# Sequential mutations in a minibinder against an S1 motif domain-containing protein

The target was an S1 motif domain-containing protein from Actinomycetes, and the binder an 88-residue minibinder.

Target sequence: MSTWDEFVAGHAVGDVVTARVEKVVPFGALLTVDAGFPGLLPGAGALEVGTHVPVRIAEFDADAQRMRFATA

Starting binder sequence, the first template: SNLKNLFMVEVLSFKEKEDGKELNAVIKIMGITIPVFAKLEGDKYIINFIVEGEVVTHEITKEKGERFMEALKTRKYIPLSELAEILN

This is the structural model for those sequences.
Amino acid sequence: MSTWDEFVAGHAVGDVVTARVEKVVPFGALLTVDAGFPGLLPGAGALEVGTHVPVRIAEFDADAQRMRFATA
Amino acid sequence: SNLKNLFMVEVLSFKEKEDGKELNAVIKIMGITIPVFAKLEGDKYIINFIVEGEVVTHEITKEKGERFMEALKTRKYIPLSELAEILN
């Protein structure tokens, strides 16, 4: 699926997806899902850039085509 | 086009204490409000972020701590990528 609308139609808040860790700060991490859309996982954790981790979709932000994640 | 500018951190409040050696601030990203408490301890800053009720403690050099405090003091919005560079 290549568009945001197609991605969102196939997912729901609460779904667990695999996302790649792109960047880490002390208060969270920036990740991308395979479809290429970004999300923020707030919180502590020893995540490593370049790894794939399971995350739960907490919110869609359609205006910016991004998500907020939570721990799976 | 790249991921480094996709998320902005909003500075909701900033209060400097102890002649610039301590900071109480509140930042916000993606609807998440994060209190920030920084204190100069010797030659480095100890920074506590309260993220969804959990304390995350981070340590940075005095120089980077000063850059962090200056950014929070003077700017309303800061790209996440810029904070990542400062906080490394």

All structures and binding effects described here are computational predictions; no experimental measurements were used.

## 1. Trial 1: E52N

The mutation E52N, in a loop of the binder, was predicted to be tolerated, with no real change in binding, and the template was kept. In the template, Glu52 lay against the target's Pro42. Asn52 is also polar but shorter and uncharged, and it made only slight contact with that proline. Since Pro42 offers no charge to pair with, Glu52 probably contributed little there.

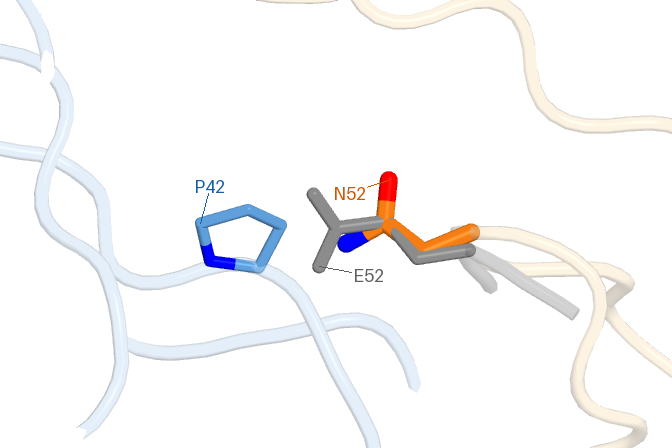
Close-up of E52N beside target Pro42, with the old side chain in gray, the new one in orange and the target's residue in blue. Dashes in these pictures mark polar contacts in a single prediction; some don't hold up in repeat predictions, and the text doesn't count them.

## 2. Trial 2: L3Y

L3Y, in the loop near the binder's N-terminus, was predicted to be tolerated, and the template again stayed unchanged. Leu3 had only grazed the target's Pro38, and Tyr3 formed no lasting contact with the target at all. The larger aromatic ring therefore brought no visible benefit, but there was little contact to lose.

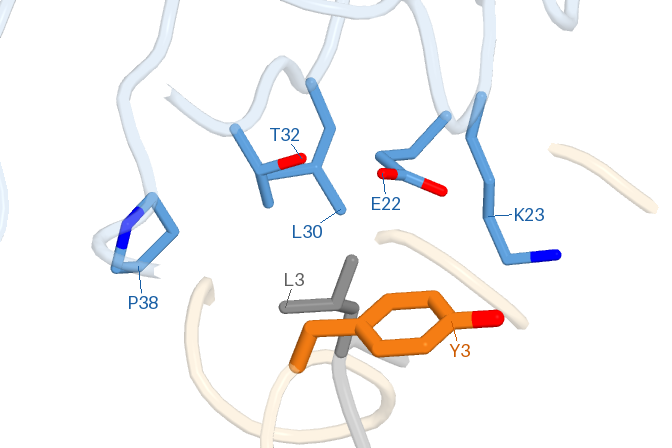
Close-up of L3Y, with target residues Glu22, Lys23, Leu30, Thr32 and Pro38.

## 3. Trial 3: I32L/V51F/E52W

This trial combined I32L in strand 3, V51F in strand 4 and E52W in the neighboring loop. Together they were predicted to be strongly damaging, so the template did not change. Leu32 still touched the target's Pro42 but no longer reached Arg68. Phe51 kept Val51's contacts with Phe27, Pro42 and Gly43, while Trp52 made only light contact with Pro42, Arg68 and Ala70. Elsewhere, the binder's Val9 lost Phe27. The added aromatic bulk at 51 and 52 may have been hard to accommodate, but the trial cannot say which mutation did the harm.

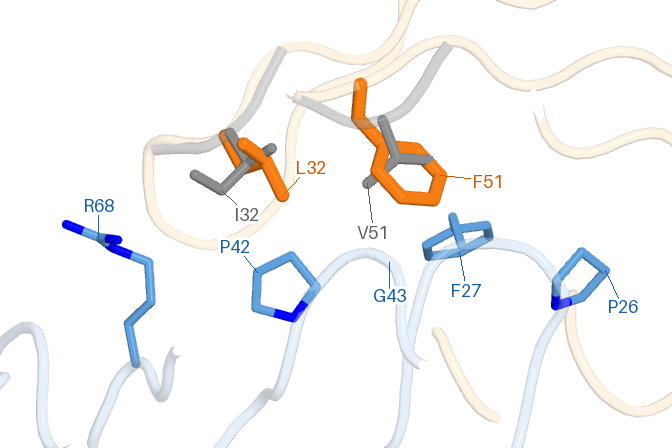
Close-up of V51F and I32L, with target residues Pro26, Phe27, Pro42, Gly43 and Arg68.

## 4. Trial 4: K4E/I32V/I50T

Here K4E in the N-terminal loop was joined by I32V in strand 3 and I50T in strand 4. The set was predicted to be advantageous, and all three mutations entered the template. Lys4 had made no steady contact, whereas Glu4 settled against the target's Lys23. Val32 kept Pro42 but gave up Arg68, and residue 50 did not touch the target before or after. The clearest gain was at position 4, where a negative side chain probably suits the positive Lys23 better than another lysine. The share owed to each mutation was not isolated.

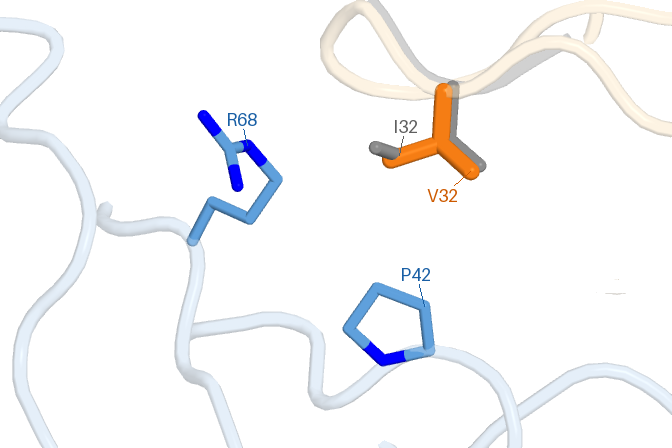
Close-up of I32V, with target residues Pro42 and Arg68.

## 5. Trial 5: E4S/F7M/H58L/L80H

Four mutations were made at once: E4S and F7M in the N-terminal loop, H58L in strand 5 and L80H in helix 2. The combination was predicted to be strongly damaging, and the template stood. In the template, Glu4 met the target's Lys23, Phe7 covered Leu30, Pro38, Gly39, Leu40 and Arg66, His58 touched Pro26, and Leu80 touched Phe27 and Leu30. The mutant's predicted placement was too uncertain for its new contacts to be read. Losing the charge at 4 and the aromatic ring at 7, and putting a polar histidine at greasy position 80, are all plausible causes.

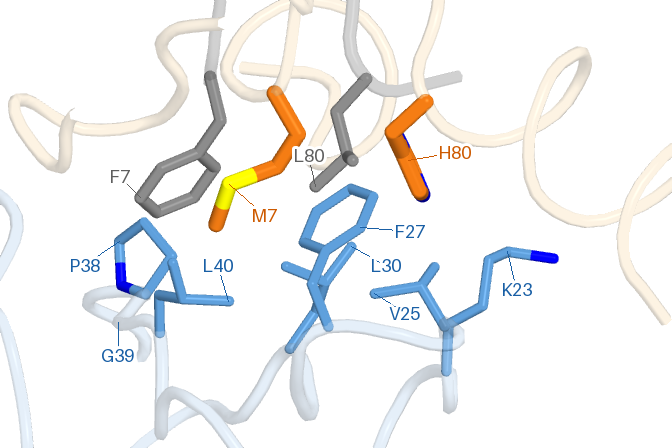
Close-up of F7M and L80H, with target residues Lys23, Val25, Phe27, Leu30, Pro38, Gly39 and Leu40.

## 6. Trial 6: L3I

L3I, a change of side-chain shape in the N-terminal loop, was predicted to be advantageous on its own and was carried forward. In the updated template, Leu3 had rested on the target's Glu22, Thr32 and Pro38. Ile3 kept Glu22 and Pro38 and exchanged Thr32 for Leu30 and Leu31, although the binder's Phe7 lost its contact with Leu40. The exchange gave residue 3 more greasy surface to cover, which probably favors a branched, apolar side chain.

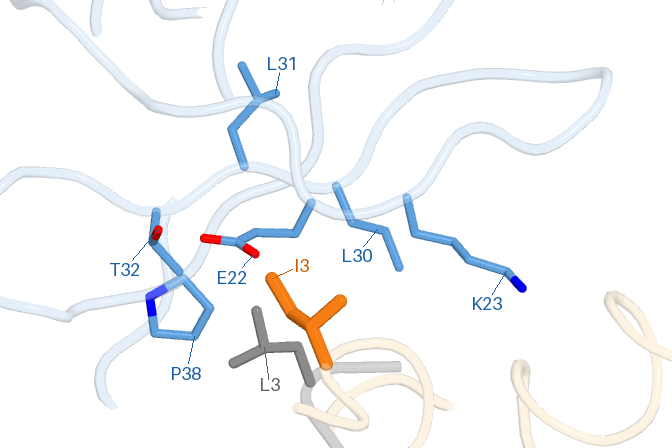
Close-up of L3I, with target residues Glu22, Lys23, Leu30, Leu31, Thr32 and Pro38.

## 7. Trial 7: E4Y/F7L/V32L

E4Y and F7L altered the N-terminal loop, and V32L altered strand 3. As a set they were predicted to be strongly damaging, leaving the template as it was. Glu4 had formed a salt bridge with the target's Lys23; Tyr4 leaned on Glu22 and Leu30 instead. Leu7 held on to Leu30 but lost Pro38, Gly39 and Arg66. Leu32 added Leu40 to Pro42, and Met30 gained Gly39, yet Ile3 was left without Glu22, Leu30 and Leu31. Tyrosine carries no charge to pair with Lys23, and leucine covers less surface than phenylalanine, so both loop changes probably contributed.

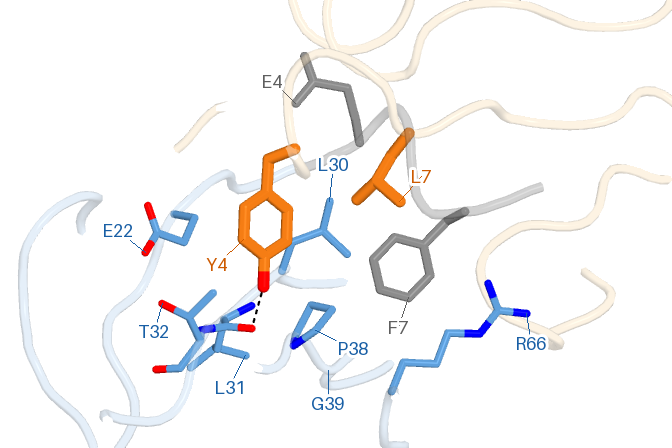
Close-up of E4Y and F7L, with target residues Glu22, Leu30, Leu31, Thr32, Pro38, Gly39 and Arg66.

## 8. Trial 8: F7R/I29L/L87F

The mutations were F7R in the N-terminal loop, I29L in strand 2 and L87F in helix 2. Their combined effect was predicted to be strongly damaging, and the template was retained. Arg7 kept only a light touch on the target's Leu30, Leu29 lost Leu40 while holding Phe27, and Phe87 stayed on Pro26 as Leu87 had. The whole binder also moved on the target: Ile3 lost Leu31 and Pro38, and Glu4 lost Lys23, while Val9 gained Phe27, Met30 gained Pro38 and Val32 gained Leu40. A charged arginine is probably a poor replacement for an aromatic ring on this largely apolar patch, which also contains the target's own Arg66.

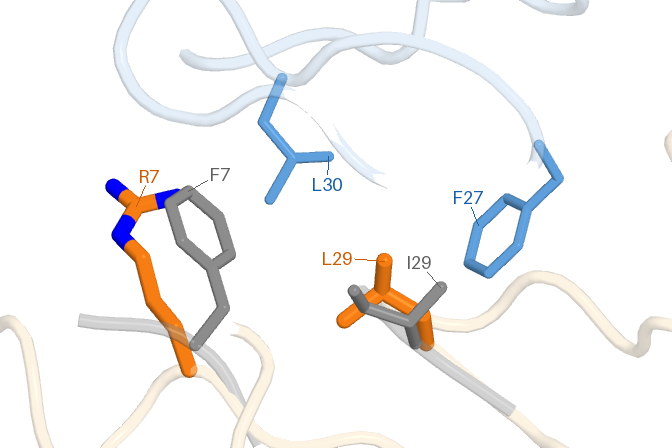
Close-up of F7R and I29L, with the old binder laid onto the new pose and target residues Phe27 and Leu30.

## 9. Trial 9: E4K/L6M/V32L

E4K and L6M in the N-terminal loop were tested with V32L in strand 3. The trio was predicted to be strongly damaging, and the template was not updated. Lys4 lost both the contact and the salt bridge with the target's Lys23. Met6 kept the backbone hydrogen bond to Arg66 but let go of Pro38, and Leu32 reached Arg68 as well as Pro42. Ile3 lost Glu22, Leu30 and Leu31. New contacts from Ile27 to Phe27, Val56 to Pro26 and Leu80 to Val25 did not compensate. Repulsion between like charges at Lys4 and Lys23 is a likely part of the cause.

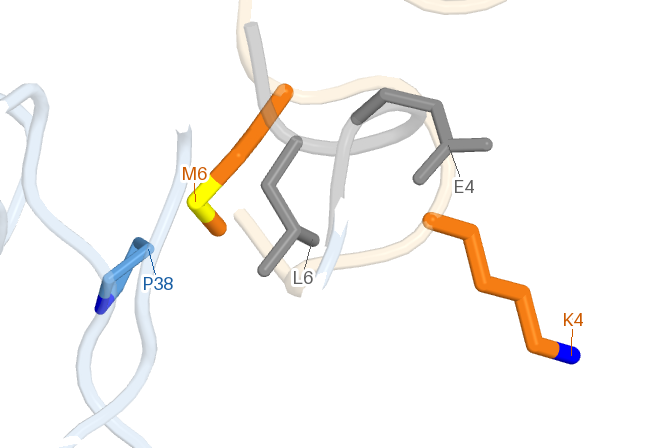
Close-up of E4K and L6M, with the old binder laid onto the new pose and target residue Pro38.

## 10. Trial 10: I3L/E4D/E54K

This trial paired I3L and E4D in the N-terminal loop with E54K in strand 5. Together they were predicted to be damaging, though less severely than the preceding set, and the template remained in place. Leu3 touched only the target's Thr32, having lost Glu22, Leu30, Leu31 and Pro38. Asp4 had little contact with Lys23 and no salt bridge. Residue 54 faced no target residue in either form. Phe7 gained Leu40, Val56 gained Pro26 and Leu80 gained Val25. Aspartate has the same charge as glutamate but is shorter, so reach probably matters at position 4.

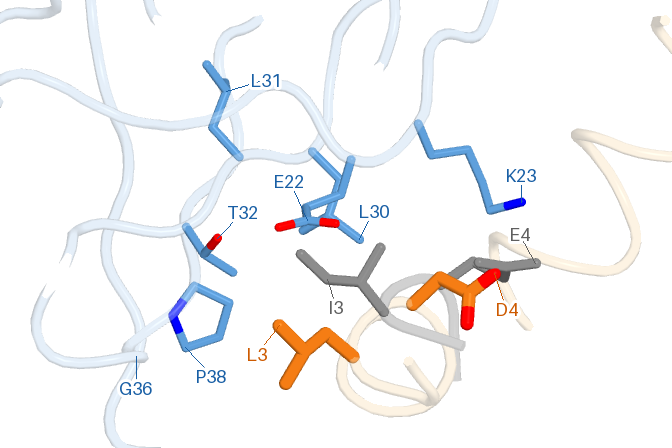
Close-up of I3L and E4D, with target residues Glu22, Lys23, Leu30, Leu31, Thr32, Gly36 and Pro38.

## 11. Trial 11: K15E/R67E/M69I

K15E in strand 1 was combined with R67E and M69I in helix 1. The set was predicted to be tolerated, with no meaningful change, and none of it was adopted. None of these positions made steady contact with the target before or after mutation. Even two charge reversals had little predicted effect, probably because they lay away from the interface.

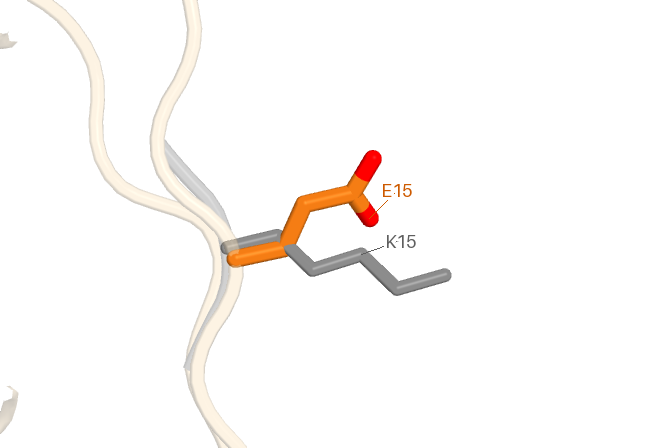
Close-up of K15E, with no target residue close enough to be drawn.

## 12. Trial 12: K17I/M30E/V32A/L87F

Four mutations were combined: K17I in strand 1, M30E in a loop, V32A in strand 3 and L87F in helix 2. They were predicted to be advantageous together, and all became part of the template. Glu30 kept Met30's contacts with the target's Leu40, Arg66, Met67 and Arg68 and its backbone hydrogen bond to Arg68. It added a salt bridge with Arg66, although it also sat near the like-charged Asp61. Ala32 only grazed Pro42 and Arg68, Phe87 stayed on Pro26, and residue 17 touched nothing on the target.

Elsewhere, His58's side chain formed a hydrogen bond to the backbone of Pro26, Ile27 gained Phe27 and Leu80 gained Val25, while Ile3 lost Leu31 and Glu52 lost most of its contact with Pro42. A polar side chain at 30 probably suits the arginine-rich surroundings better than methionine, but the gain belongs to the set.

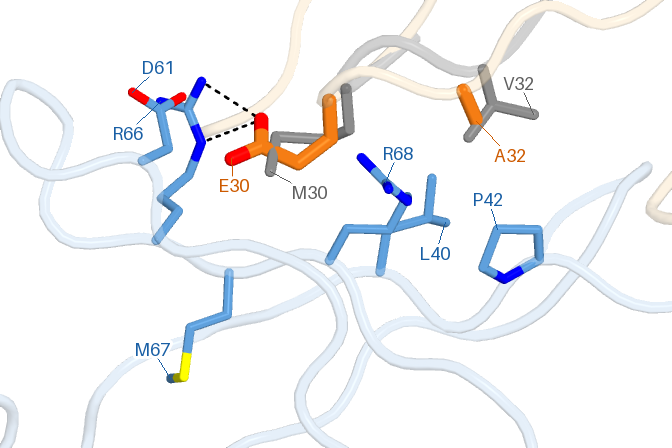
Close-up of M30E and V32A, with target residues Leu40, Pro42, Asp61, Arg66, Met67 and Arg68.

## 13. Trial 13: E30Q

E30Q, at the same loop position, was predicted to be tolerated, with binding about equal to that of the template, which was kept. Gln30 stayed against the target's Leu40, Arg66, Met67 and Arg68 and preserved the backbone hydrogen bond to Arg68. It replaced the salt bridge with hydrogen bonds to Asp61 and Arg66. Removing the negative charge gave up the pairing with Arg66 but also relieved the like charge near Asp61, and these effects may roughly cancel.

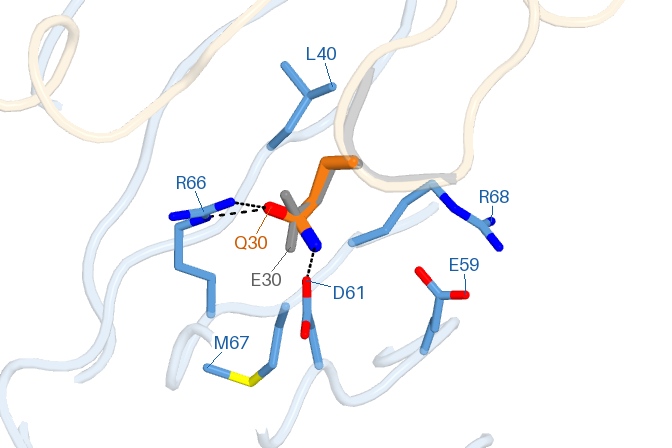
Close-up of E30Q, with target residues Leu40, Glu59, Asp61, Arg66, Met67 and Arg68.

## 14. Trial 14: E52V

E52V, in the loop after strand 4, was predicted to be tolerated, and the template did not change. Glu52 had only skimmed the target's Pro42, whereas Val52 rested on it more fully. The match of two apolar groups was reasonable chemistry, but the extra contact did not translate into a predicted gain, suggesting that this edge of the interface carries little weight.

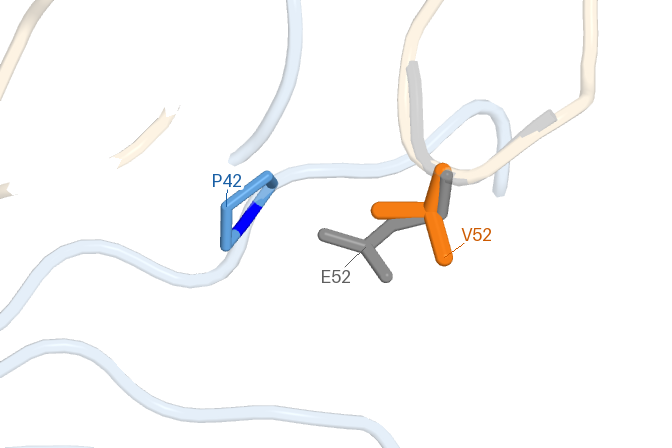
Close-up of E52V, with target residue Pro42.

## 15. Trial 15: I29L/E30Q/F87H

I29L in strand 2, E30Q in the adjoining loop and F87H in helix 2 were introduced together. They were predicted to be strongly damaging, and the template was retained. Leu29 nevertheless kept the target's Phe27 and Leu40, His87 kept Pro26, and Gln30 made the same contacts as it had alone. The contacts do not explain the size of this loss. Because E30Q was tolerated by itself, suspicion falls on the other two mutations or on their combination.

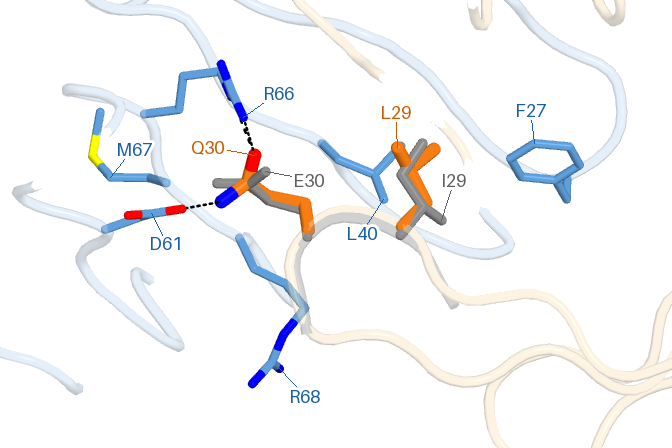
Close-up of E30Q and I29L, with target residues Phe27, Leu40, Asp61, Arg66, Met67 and Arg68.

## 16. Trial 16: A32G/V51A/L83K

The mutations were A32G in strand 3, V51A in strand 4 and L83K in helix 2. The combination was predicted to be strongly damaging, so the template was left alone. Val51 had covered the target's Phe27, Pro42 and Gly43; Ala32 had lightly touched Pro42 and Arg68, and Leu83 had done the same with Pro26 and Phe27. No reliable placement was predicted for the mutant, so its contacts cannot be compared. Trimming Val51 and placing a charged lysine near apolar residues probably both weakened the fit.

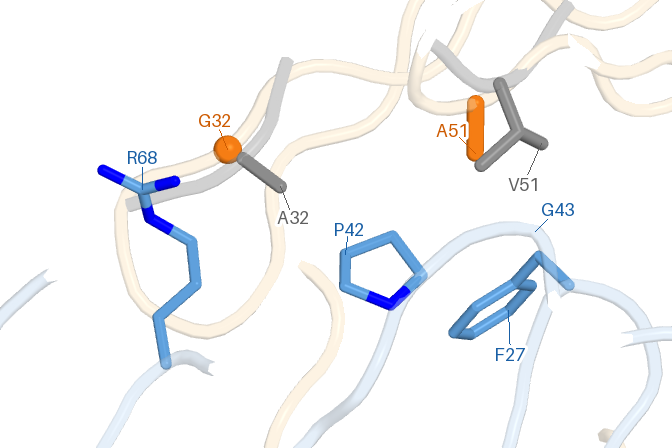
Close-up of V51A and A32G, with target residues Phe27, Pro42, Gly43 and Arg68.

## 17. Trial 17: L6I/I27N/E30D

L6I in the N-terminal loop was combined with I27N in strand 2 and E30D in the following loop. The set was predicted to be strongly damaging and was not carried forward. Ile6 lost both the target's Pro38 and the backbone hydrogen bond to Arg66. Asn27 only brushed Phe27 and Leu40, and Ile29 lost Phe27. Asp30 formed a salt bridge with Arg68 but gave up Leu40, Arg66 and Met67, and it lay near the like-charged Glu59. New contacts from Val9 to Phe27 and Glu52 to Pro42, and a backbone hydrogen bond from Lys28 to Arg66, did not offset this. Polar asparagine is probably a poor partner for Phe27.

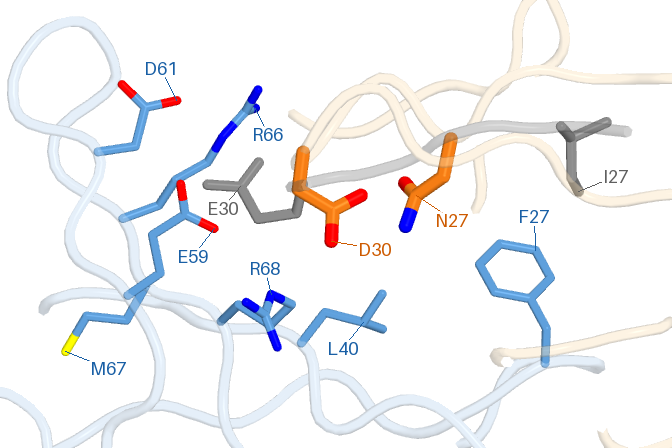
Close-up of E30D and I27N, with target residues Phe27, Leu40, Glu59, Asp61, Arg66, Met67 and Arg68.

## 18. Trial 18: E4R/L6I/V56L

E4R and L6I in the N-terminal loop were joined by V56L in strand 5. Together they were predicted to be strongly damaging, and the template was unchanged. Arg4 left the target's Lys23 for Phe37, Pro38 and Gln65, with a hydrogen bond to Gln65. Ile6 kept its backbone hydrogen bond to Arg66 but lost Pro38, and Leu56 exchanged Ala44 for Phe27 and Gly43. Ile3 lost Glu22, Leu30 and Pro38. A positive side chain at 4 would be expected to avoid Lys23, which may have disturbed the whole loop.

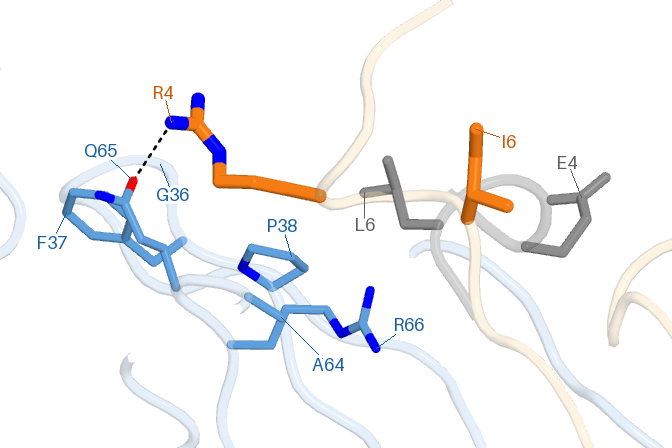
Close-up of E4R and L6I, with the old binder laid onto the new pose and target residues Gly36, Phe37, Pro38, Ala64, Gln65 and Arg66.

## Final design

The best design overall was the template set in trial 12. It differed from the start by L3I/K4E/K17I/M30E/I32A/I50T/L87F and was predicted to be strongly advantageous over it, with a confidently modelled interface.

Final binder sequence: SNIENLFMVEVLSFKEIEDGKELNAVIKIEGATIPVFAKLEGDKYIINFTVEGEVVTHEITKEKGERFMEALKTRKYIPLSELAEIFN

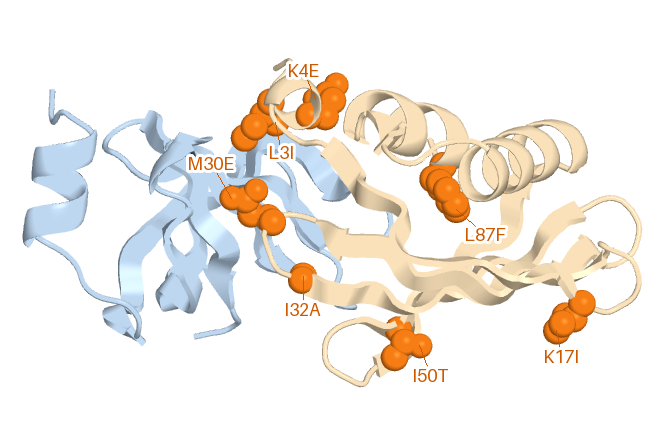
The whole final complex, with the target in pale blue, the binder in pale orange and the side chains that differ from the start as orange spheres.

## What this target wants from a binder

The predictions favor an N-terminal loop that combines apolar cover with one negative charge. Isoleucine at 3 has the firmest support, because L3I was advantageous alone. Glutamate at 4 suits the target's Lys23; every replacement fell in a damaging set, including the shorter aspartate. Leucine at 6 and phenylalanine at 7 are also best kept, although their replacements were never tested alone.

Around the target's Phe27, the predictions favor apolar side chains at 27, 29, 51 and 80. Polar or resized replacements there appeared only in damaging sets, so the individual costs are unknown. At 30, glutamate and glutamine are predicted to serve equally well beside Arg66 and Arg68, so polarity seems to matter more than charge. At 32, valine and then alanine came with advantageous sets, while leucine and glycine came with damaging ones, hinting at a small but not absent side chain. Phenylalanine at 87 is compatible with Pro26, though its own contribution is unresolved.

Position 52 is permissive to asparagine and valine, and positions 15, 67 and 69, away from the target, tolerated change. The main things to avoid are a positive charge at 4, loss of the aromatic ring at 7 and polar groups facing Phe27. Preserved contacts are no guarantee either: the set in trial 15 kept nearly all of them and was still predicted to be strongly damaging.